# Fitting a helical minibinder to DFR27_1270

A surface that mixes small hydrophobic side chains, exposed backbone and charged groups poses a chemical problem: a binder must cover the greasy parts without leaving buried polar atoms short of partners. The UPF0102 protein DFR27_1270 from Umboniibacter presents such a site, formed by a helix and the neighbouring strands and loops.

Target sequence: MAKNSVALGAAYEALVVRYLIANGLAIIATNYRCRFGEIDIIASSPDSLIFIEVKYRTANTFGLPEDYLTAAKQRKLIKAAHHFLCENREYQNQPLRFDVIANKNSEIIWIKNAIDCESSWI

Starting binder, 82 residues: MSIAEKIIEELKNISDEEAKEIMKSLKKIYKKAEKIIKKSKNQKIKNIAYQIDGIIFYVMKFLLKKLGIELTIEEIIEYLLE

Predicted complex (target, then binder):
């Protein structure tokens, strides 16, 4: 059982942010919150606005990390992303994407287009 | 060559005792950067703190391995937050 799991999750998220910057993304916001939910990382590339969920788990405890994005969570992410776009109109004309970044075998795994949403599918 | 890689290159030949002293300092800086990430309302400042944490993570990973200790990402983070 992981003690301080909230602190570990936050620290892991920080490592993910650096990884995304190293891969050429601009970090627009971290830990965005609104009445519909929260988004761990909002980033942009030249081609897309990317909403990112970070999934952290201790090694060898449960199934694959990417399996934890339930339909309910997906709906909350989409609603929160819509709210972000309402508040930040400069991004409304960019292609959208929803990604998951997970920990698998002590490696960062970037799952692009993790939500089946026509507006974010490329 | 990244900043972390440049630092690691300079640290390859230090003693175990010097490595342990550097590791103590890295833990202190890591915790301060984490506090900035948690409390700051300025995303540009948070992005700098994220970069500092990332550099420290990879330097710590190297120093631990130099001392014969190979840890998972989670274990390195736990050590840094200790």
């Amino acid at each position: 059982m992981a003690k301080n799991s909230v602190a570990l999750g936050a620290a892991y998220e920080a490592l993910v942010v650096r990884y995304l910057i190293a891969n050429g993304l601009a970090i627009i916001a971290t830990n965005y919150r609104c009445r519909f939910g929260e988004i761990d990382i909002i980033a942009s590339s030249p081609d897309s606005l990317i909403f990112i969920e970070v999934k952290y788990r201790t090694a060898n405890t449960f199934g694959l990390p990417e399996d934890y994005l339930t339909a309910a969570k997906q709906r909350k992410l989409i609603k929160a992303a819509h709210h972000f776009l309402c508040e930040n109109r400069e991004y409304q004309n960019q292609p959208l994407r929803f990604d998951v970044i997970a920990n698998k075998n002590s490696e960062i795994i970037w799952i692009k287009n993790a939500i089946d949403c026509e507006s974010s599918w490329i | 060559m990244s900043i972390a890689e440049k630092i690691i290159e300079e640290l390859k030949n230090i003693s175990d005792e010097e490595a342990k002293e550097i590791m103590k300092s890295l833990k202190k800086i890591y915790k301060k950067a984490e506090k900035i990430i948690k409390k700051s309302k300025n995303q540009k400042i948070k992005n700098i703190a994220y970069q500092i944490d990332g550099i420290i993570f990879y330097v710590m990973k190297f120093l631990l391995k130099k001392l014969g200790i190979e840890l998972t990402i989670e274990e390195i983070i736990e050590y840094l937050l200790e």

Structures and outcomes alike come from computed models and comparisons between them, not from measurement. Each mutant is made from, and judged against, the baseline, meaning the best design so far. Its swaps carry forward only if it improves on that baseline.

## Along the target helix

What follows from Tyr58Phe, in binder helix 3?

Result: The modelled interface deteriorates sharply. Tyr58 lies against target Leu15, whereas the mutant cannot be placed reliably on the target. Only a hydroxyl is removed, which suggests that a polar group matters at this position.

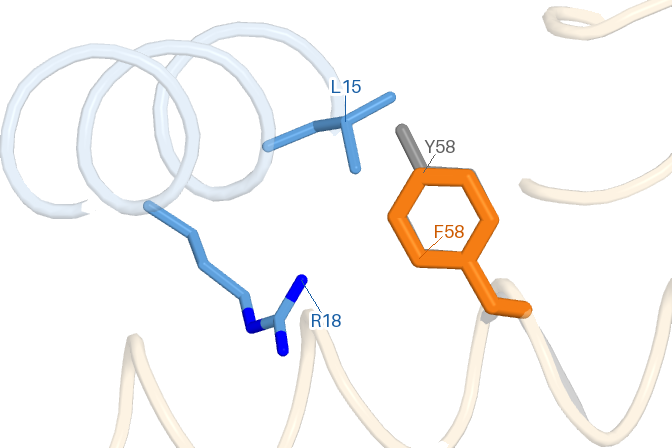
Tyr58Phe laid onto the earlier design's pose, with the old side chain gray, the new one orange, and target Leu15 and Arg18 blue. Throughout, dashed lines are the polar contacts of just the one model drawn; a bond that most other predictions lack is treated as absent in the text.

How does Lys46Leu + Leu81Phe, spanning helices 3 and 4, compare?

Result: This mutant is expected to be a much weaker binder. In the baseline, Lys46 hydrogen-bonds to target Thr30 and Leu81 rests on target Ala7. With the amine gone and a bulky ring added, no dependable binding arrangement emerges. This pair alone cannot show which swap is responsible.

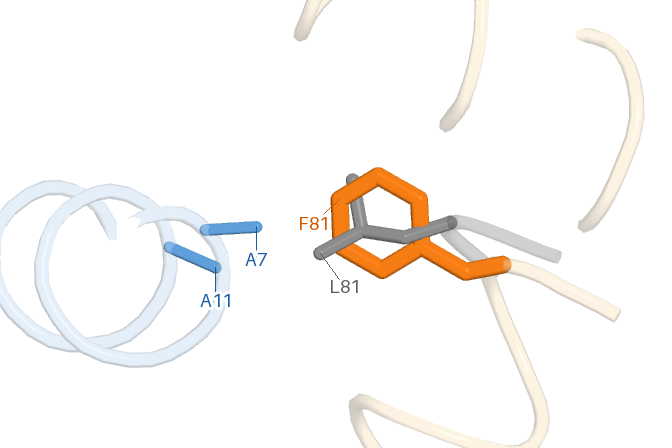
Leu81Phe beside target Ala7 and Ala11.

What does Gln51Asp do in helix 3?

Result: Weaker binding is predicted. Gln51 leans on target Ile21, and the mutant's placement is uncertain. A shorter, charged side chain is probably a poor neighbour for that hydrophobic residue.

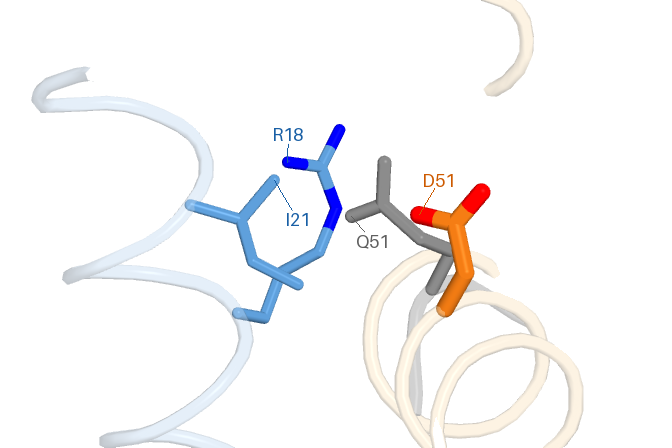
Gln51Asp with target Arg18 and Ile21.

How does Glu34Met, in helix 2, fare?

Result: The modelled interface improves, and Met34 enters the baseline. Glutamate touches target Ala11, while methionine covers both Ala10 and Ala11. Its flexible, nonpolar chain plausibly suits these methyl groups, which offer nothing to a carboxylate.

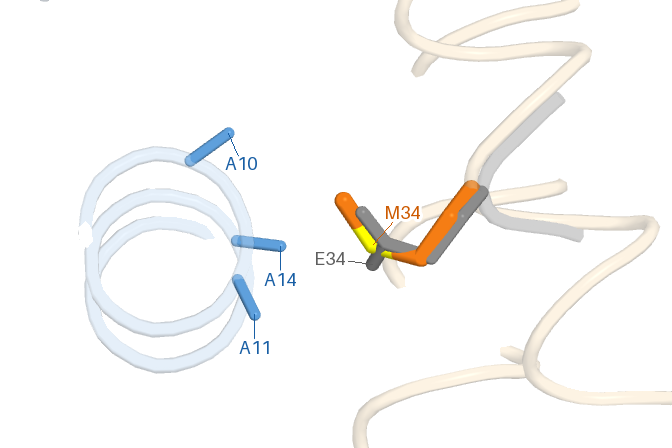
Glu34Met with target Ala10, Ala11 and Ala14.

## The target strand and the adjacent helix face

What comes of Gln43Glu + Phe57Leu, both in helix 3?

Result: A far weaker binder is expected. Gln43 lies along target Ile28, Ala29 and Thr30, hydrogen-bonding to both backbone and side chain of the threonine, while Phe57 meets target Leu15. The mutant has no trustworthy position on the target. Losing the amide's hydrogen-bond donor, the aromatic ring or both could account for this.

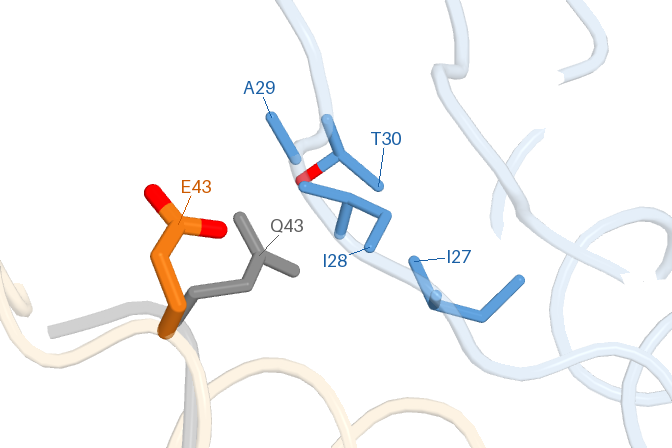
Gln43Glu laid onto the earlier design's pose, near target Ile27, Ile28, Ala29 and Thr30.

Back in helix 2, what is the effect of Met34Asp?

Result: The modelled interface deteriorates severely. Methionine's contacts with target Ala10 and Ala11 give way to an uncertain docking. Aspartate restores the original negative charge on a shorter chain, supporting the inference that this patch prefers nonpolar cover.

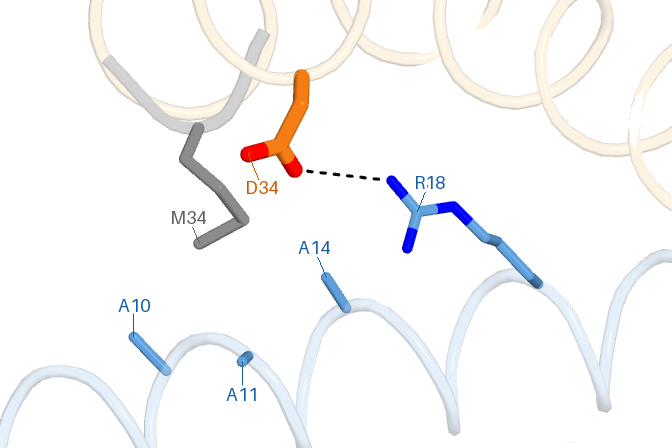
Met34Asp with target Ala10, Ala11, Ala14 and Arg18.

What happens with Lys46Leu on its own?

Result: Predicted binding is much weaker. Lys46 hydrogen-bonds to the backbone and side chain of target Thr30. Leucine can do neither and finds no consistent contact, and a new touch between binder Ile73 and target Glu107 does not compensate. This swap could explain the earlier double mutant by itself, leaving the effect of Leu81Phe unknown.

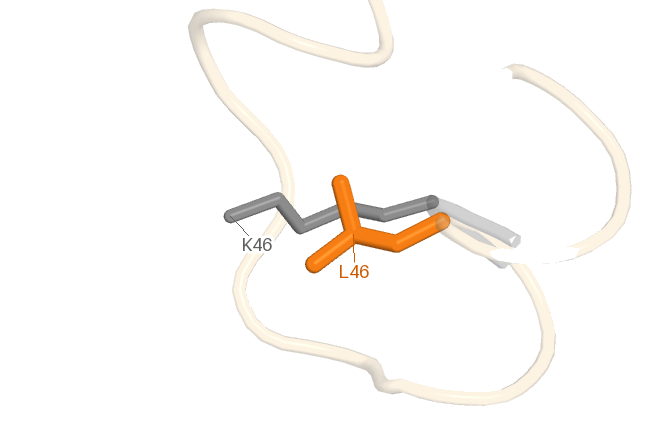
Lys46Leu with the old binder laid onto the new pose and no target residue near enough to draw.

Where does Met34Tyr + Gln51Met, in helices 2 and 3, leave the design?

Result: It is expected to be a weaker binder. Tyr34 meets target Ala7 and Ala10 instead of Ala10 and Ala11, while Met51 keeps target Ile21 and adds Arg18. Elsewhere, binder Lys46 loses its bond to the backbone of target Thr30, and binder Thr72 leaves target Ser106. The binder may be shifting to accommodate the new side chains, but neither swap can be singled out.

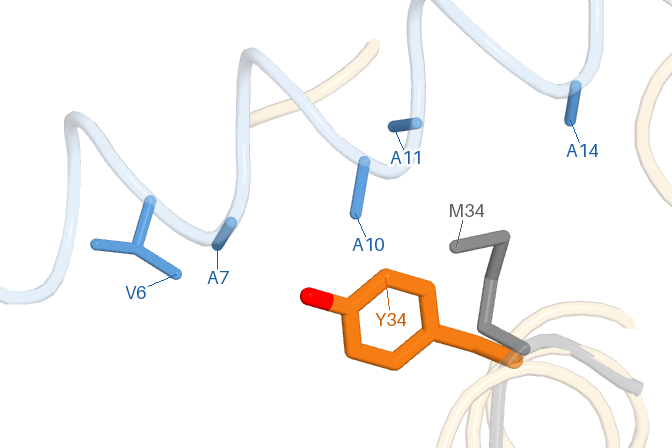
Met34Tyr among target Val6, Ala7, Ala10, Ala11 and Ala14.

## Binder helix 4 and its surroundings

How does the interface respond to Glu74Thr, early in helix 4?

Result: The modelled interface holds about level, so Glu74 stays. In this baseline, glutamate only grazes target Tyr56 and Arg57. Threonine hydrogen-bonds to that tyrosine, and binder Ile73 picks up target Glu107, but these additions bring no clear net benefit.

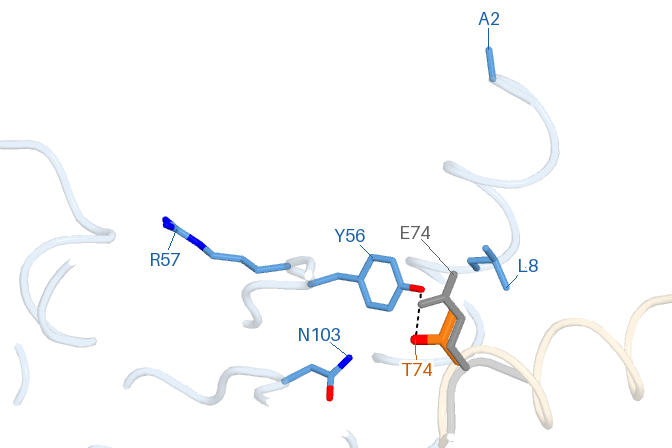
Glu74Thr with target Ala2, Leu8, Tyr56, Arg57 and Asn103.

What about Gln51Tyr + Thr72Asn, in helix 3 and the loop before helix 4?

Result: Expected binding is essentially unchanged, and neither swap is kept. Tyr51 reaches target Arg18 as well as Ile21, while Asn72 only brushes target Ser106, against which threonine sits. A gain and a loss may cancel, or both swaps may be neutral.

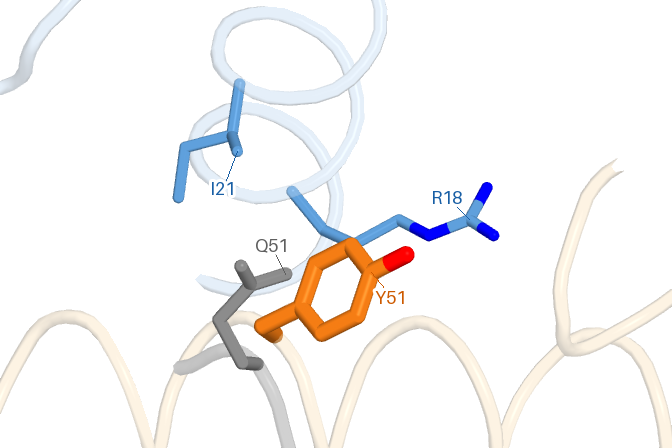
Gln51Tyr beside target Arg18 and Ile21.

What does Ile77Tyr do in the middle of helix 4?

Result: The mutant is expected to bind far more weakly. Ile77 nestles against target Ala11 and Tyr12, and with tyrosine in its place the model finds no convincing fit. The long ring and its hydroxyl are probably too much for this space.

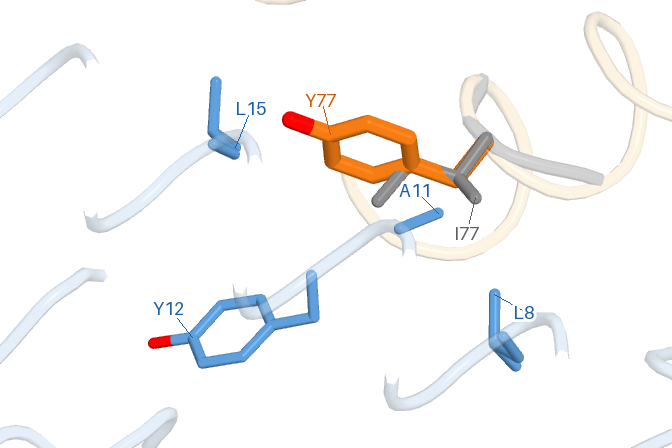
Ile77Tyr laid onto the earlier design's pose, with target Leu8, Ala11, Tyr12 and Leu15.

How does the charge reversal Glu74Lys turn out?

Result: There is a large deterioration in the modelled interface. Glutamate's faint contacts with target Tyr56 and Arg57 become equally faint ones with target Leu8, Tyr56 and Thr58, and binder Thr72 parts from target Ser106. These contacts explain little. Since neutral threonine is tolerated, a positive charge near target Arg57 may be the problem.

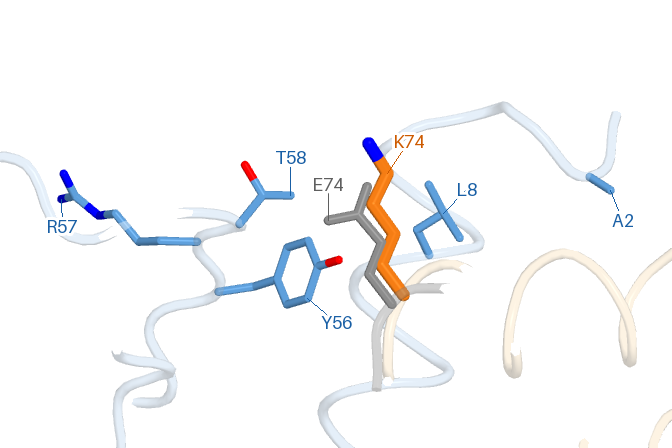
Glu74Lys with target Ala2, Leu8, Tyr56, Arg57 and Thr58.

## Around target Ala11, Leu15 and Arg18

What is the outcome of Gly54Ser, in helix 3?

Result: A weaker binder is expected. Glycine scarcely meets target Arg18, whereas serine presses against it. Meanwhile, binder Asn47 loses its packing and backbone hydrogen bond with target Ile27, and binder Gln51 loses target Ile21. Even a small side chain here seems to push helix 3 away from its other partners.

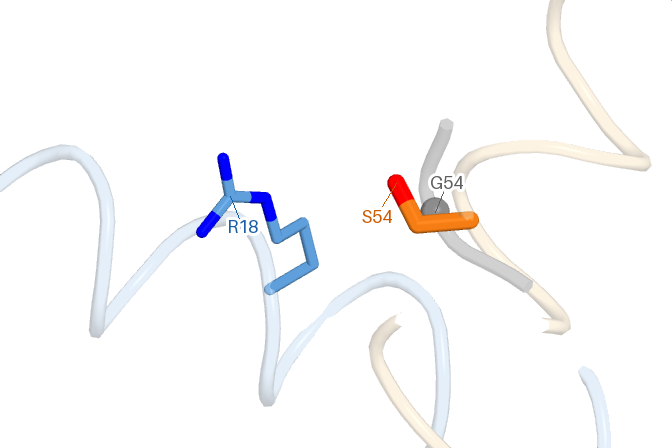
Gly54Ser next to target Arg18.

How does Tyr30Lys, in binder helix 2, compare?

Result: The modelled interface deteriorates greatly. Tyr30 makes only glancing contact with target Ala11, yet the mutant cannot be docked with confidence. So slight a contact does not explain the loss; the ring may help support the binder's own fold.

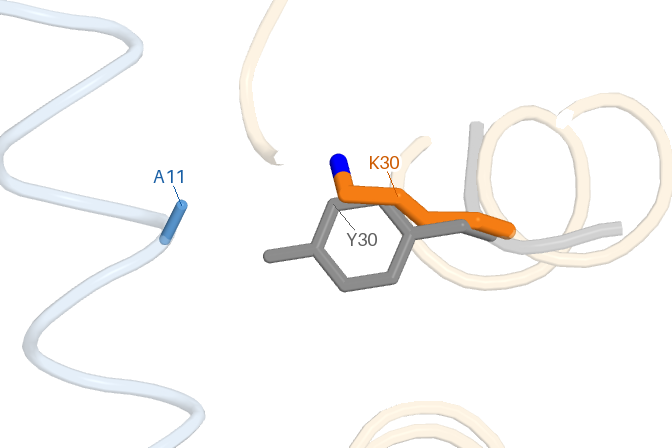
Tyr30Lys laid onto the earlier design's pose, near target Ala11.

What follows from Tyr58Asp, in helix 3?

Result: This mutant is expected to be a stronger binder and becomes the baseline. Tyrosine's contact with target Leu15 is exchanged for a salt bridge to target Arg18. Binder Ile77 now reaches that leucine, although binder Gln51 loses target Ile21. The charge pair probably drives the gain, consistent with the poor showing of nonpolar phenylalanine here.

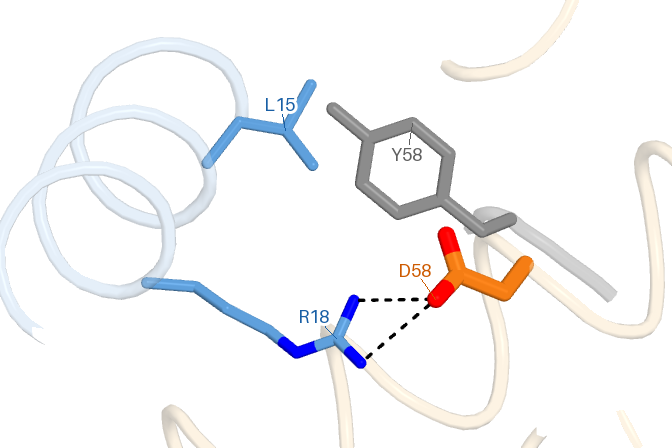
Tyr58Asp with target Leu15 and Arg18.

What comes of Phe57Tyr + Ile77Leu, in helices 3 and 4?

Result: The modelled interface improves, and both swaps join the baseline. Tyr57 stays on target Leu15, as phenylalanine does. Position 77 moves from target Leu8, Ala11 and Leu15 to Ala11 and Tyr12, while binder Ile73 gains Leu15. The hydrophobic cluster may fit together more snugly, though the credit cannot be divided between the swaps.

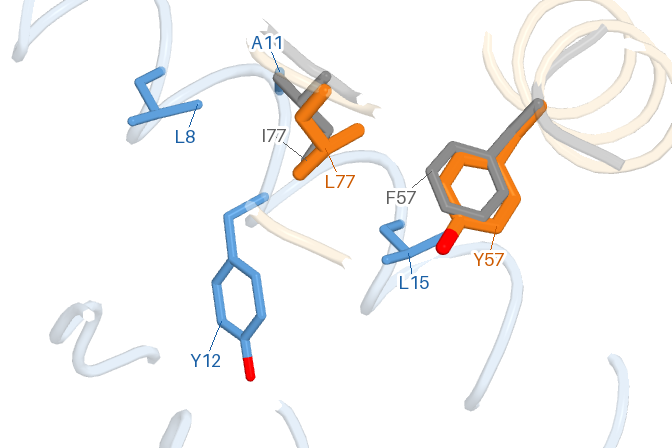
Phe57Tyr and Ile77Leu with target Leu8, Ala11, Tyr12 and Leu15.

## The helix–strand junction and the rim

How does Tyr50His + Glu78Gln, also in helices 3 and 4, fare?

Result: Much weaker binding is predicted. Tyr50 bridges target Ala14 and Val17 on the helix and Thr30 on the strand, hydrogen-bonding to the threonine. Histidine keeps only the helix contacts, and binder Gln43 also stops packing against target Thr30. Gln78 retains glutamate's contact with target Leu8, so His50 is the likelier cause, though it is not tested alone.

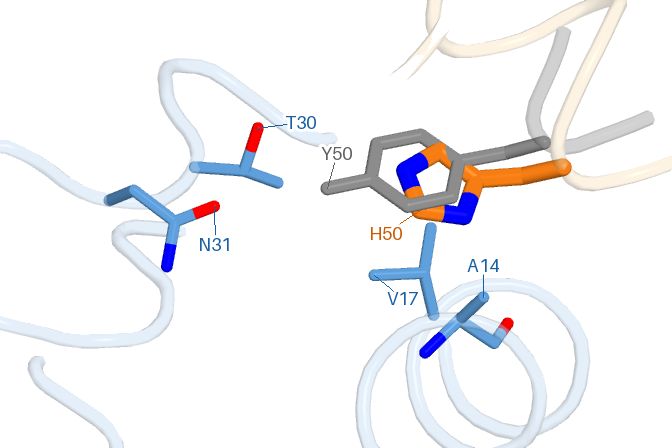
Tyr50His with target Ala14, Val17, Thr30 and Asn31.

What does Glu82Ile do at the binder's C-terminus?

Result: The modelled interface is about as good as before, and the baseline stands. Glutamate skims target Met1, and isoleucine has no lasting partner. Binder Asn47, Gln51 and Ile73 gain contacts with target Ile27, Ile21 and Ser106, respectively, without a clear benefit. This terminal position appears to matter little.

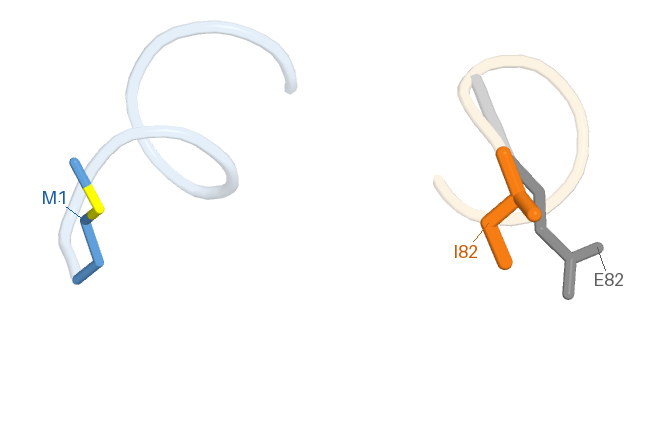
Glu82Ile near target Met1.

## The whole interface

The best design carries Glu34Met + Phe57Tyr + Tyr58Asp + Ile77Leu. Its interface is modelled with confidence, and it is expected to be a much stronger binder than the starting design.

Final sequence: MSIAEKIIEELKNISDEEAKEIMKSLKKIYKKAMKIIKKSKNQKIKNIAYQIDGIIYDVMKFLLKKLGIELTIEEILEYLLE

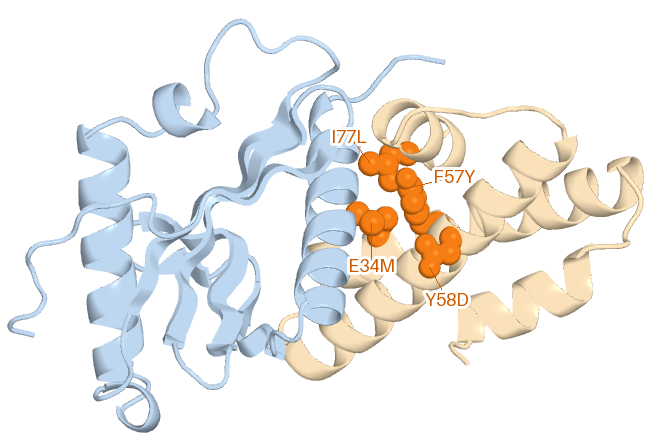
The final complex, with the target pale blue, the binder pale orange and the side chains that differ from the start as orange spheres.

At the target strand, the predictions favor hydrogen-bonding side chains. Binder Gln43, Lys46 and Tyr50 converge on target Thr30, while binder Asn47 bonds to the backbone of target Ile27.

Along the target helix, they favor hydrophobic cover of suitable size: flexible Met34 over target Ala10, Ala11 and Ala14, aromatic Tyr57 and aliphatic Ile73 on target Leu15, Leu77 against target Ala11 and Tyr12, and Leu81 over target Ala7, Leu8 and Ala11. Target Arg18 is best met by an acid at binder position 58, with glycine at 54 leaving room and offering a backbone hydrogen bond. Binder Glu74 bonds to target Asn103 and Ser106 in the final model, though threonine is tolerated there in an earlier baseline.

On the binder, the predictions argue against acids at 34, aspartate at 51, lysine at 30 or 74, extra bulk at 54 or 77, and nonpolar replacements at 46 or 58. Above all, they favor swaps that suit the chemistry of the target helix while leaving the hydrogen bonds to its strand intact.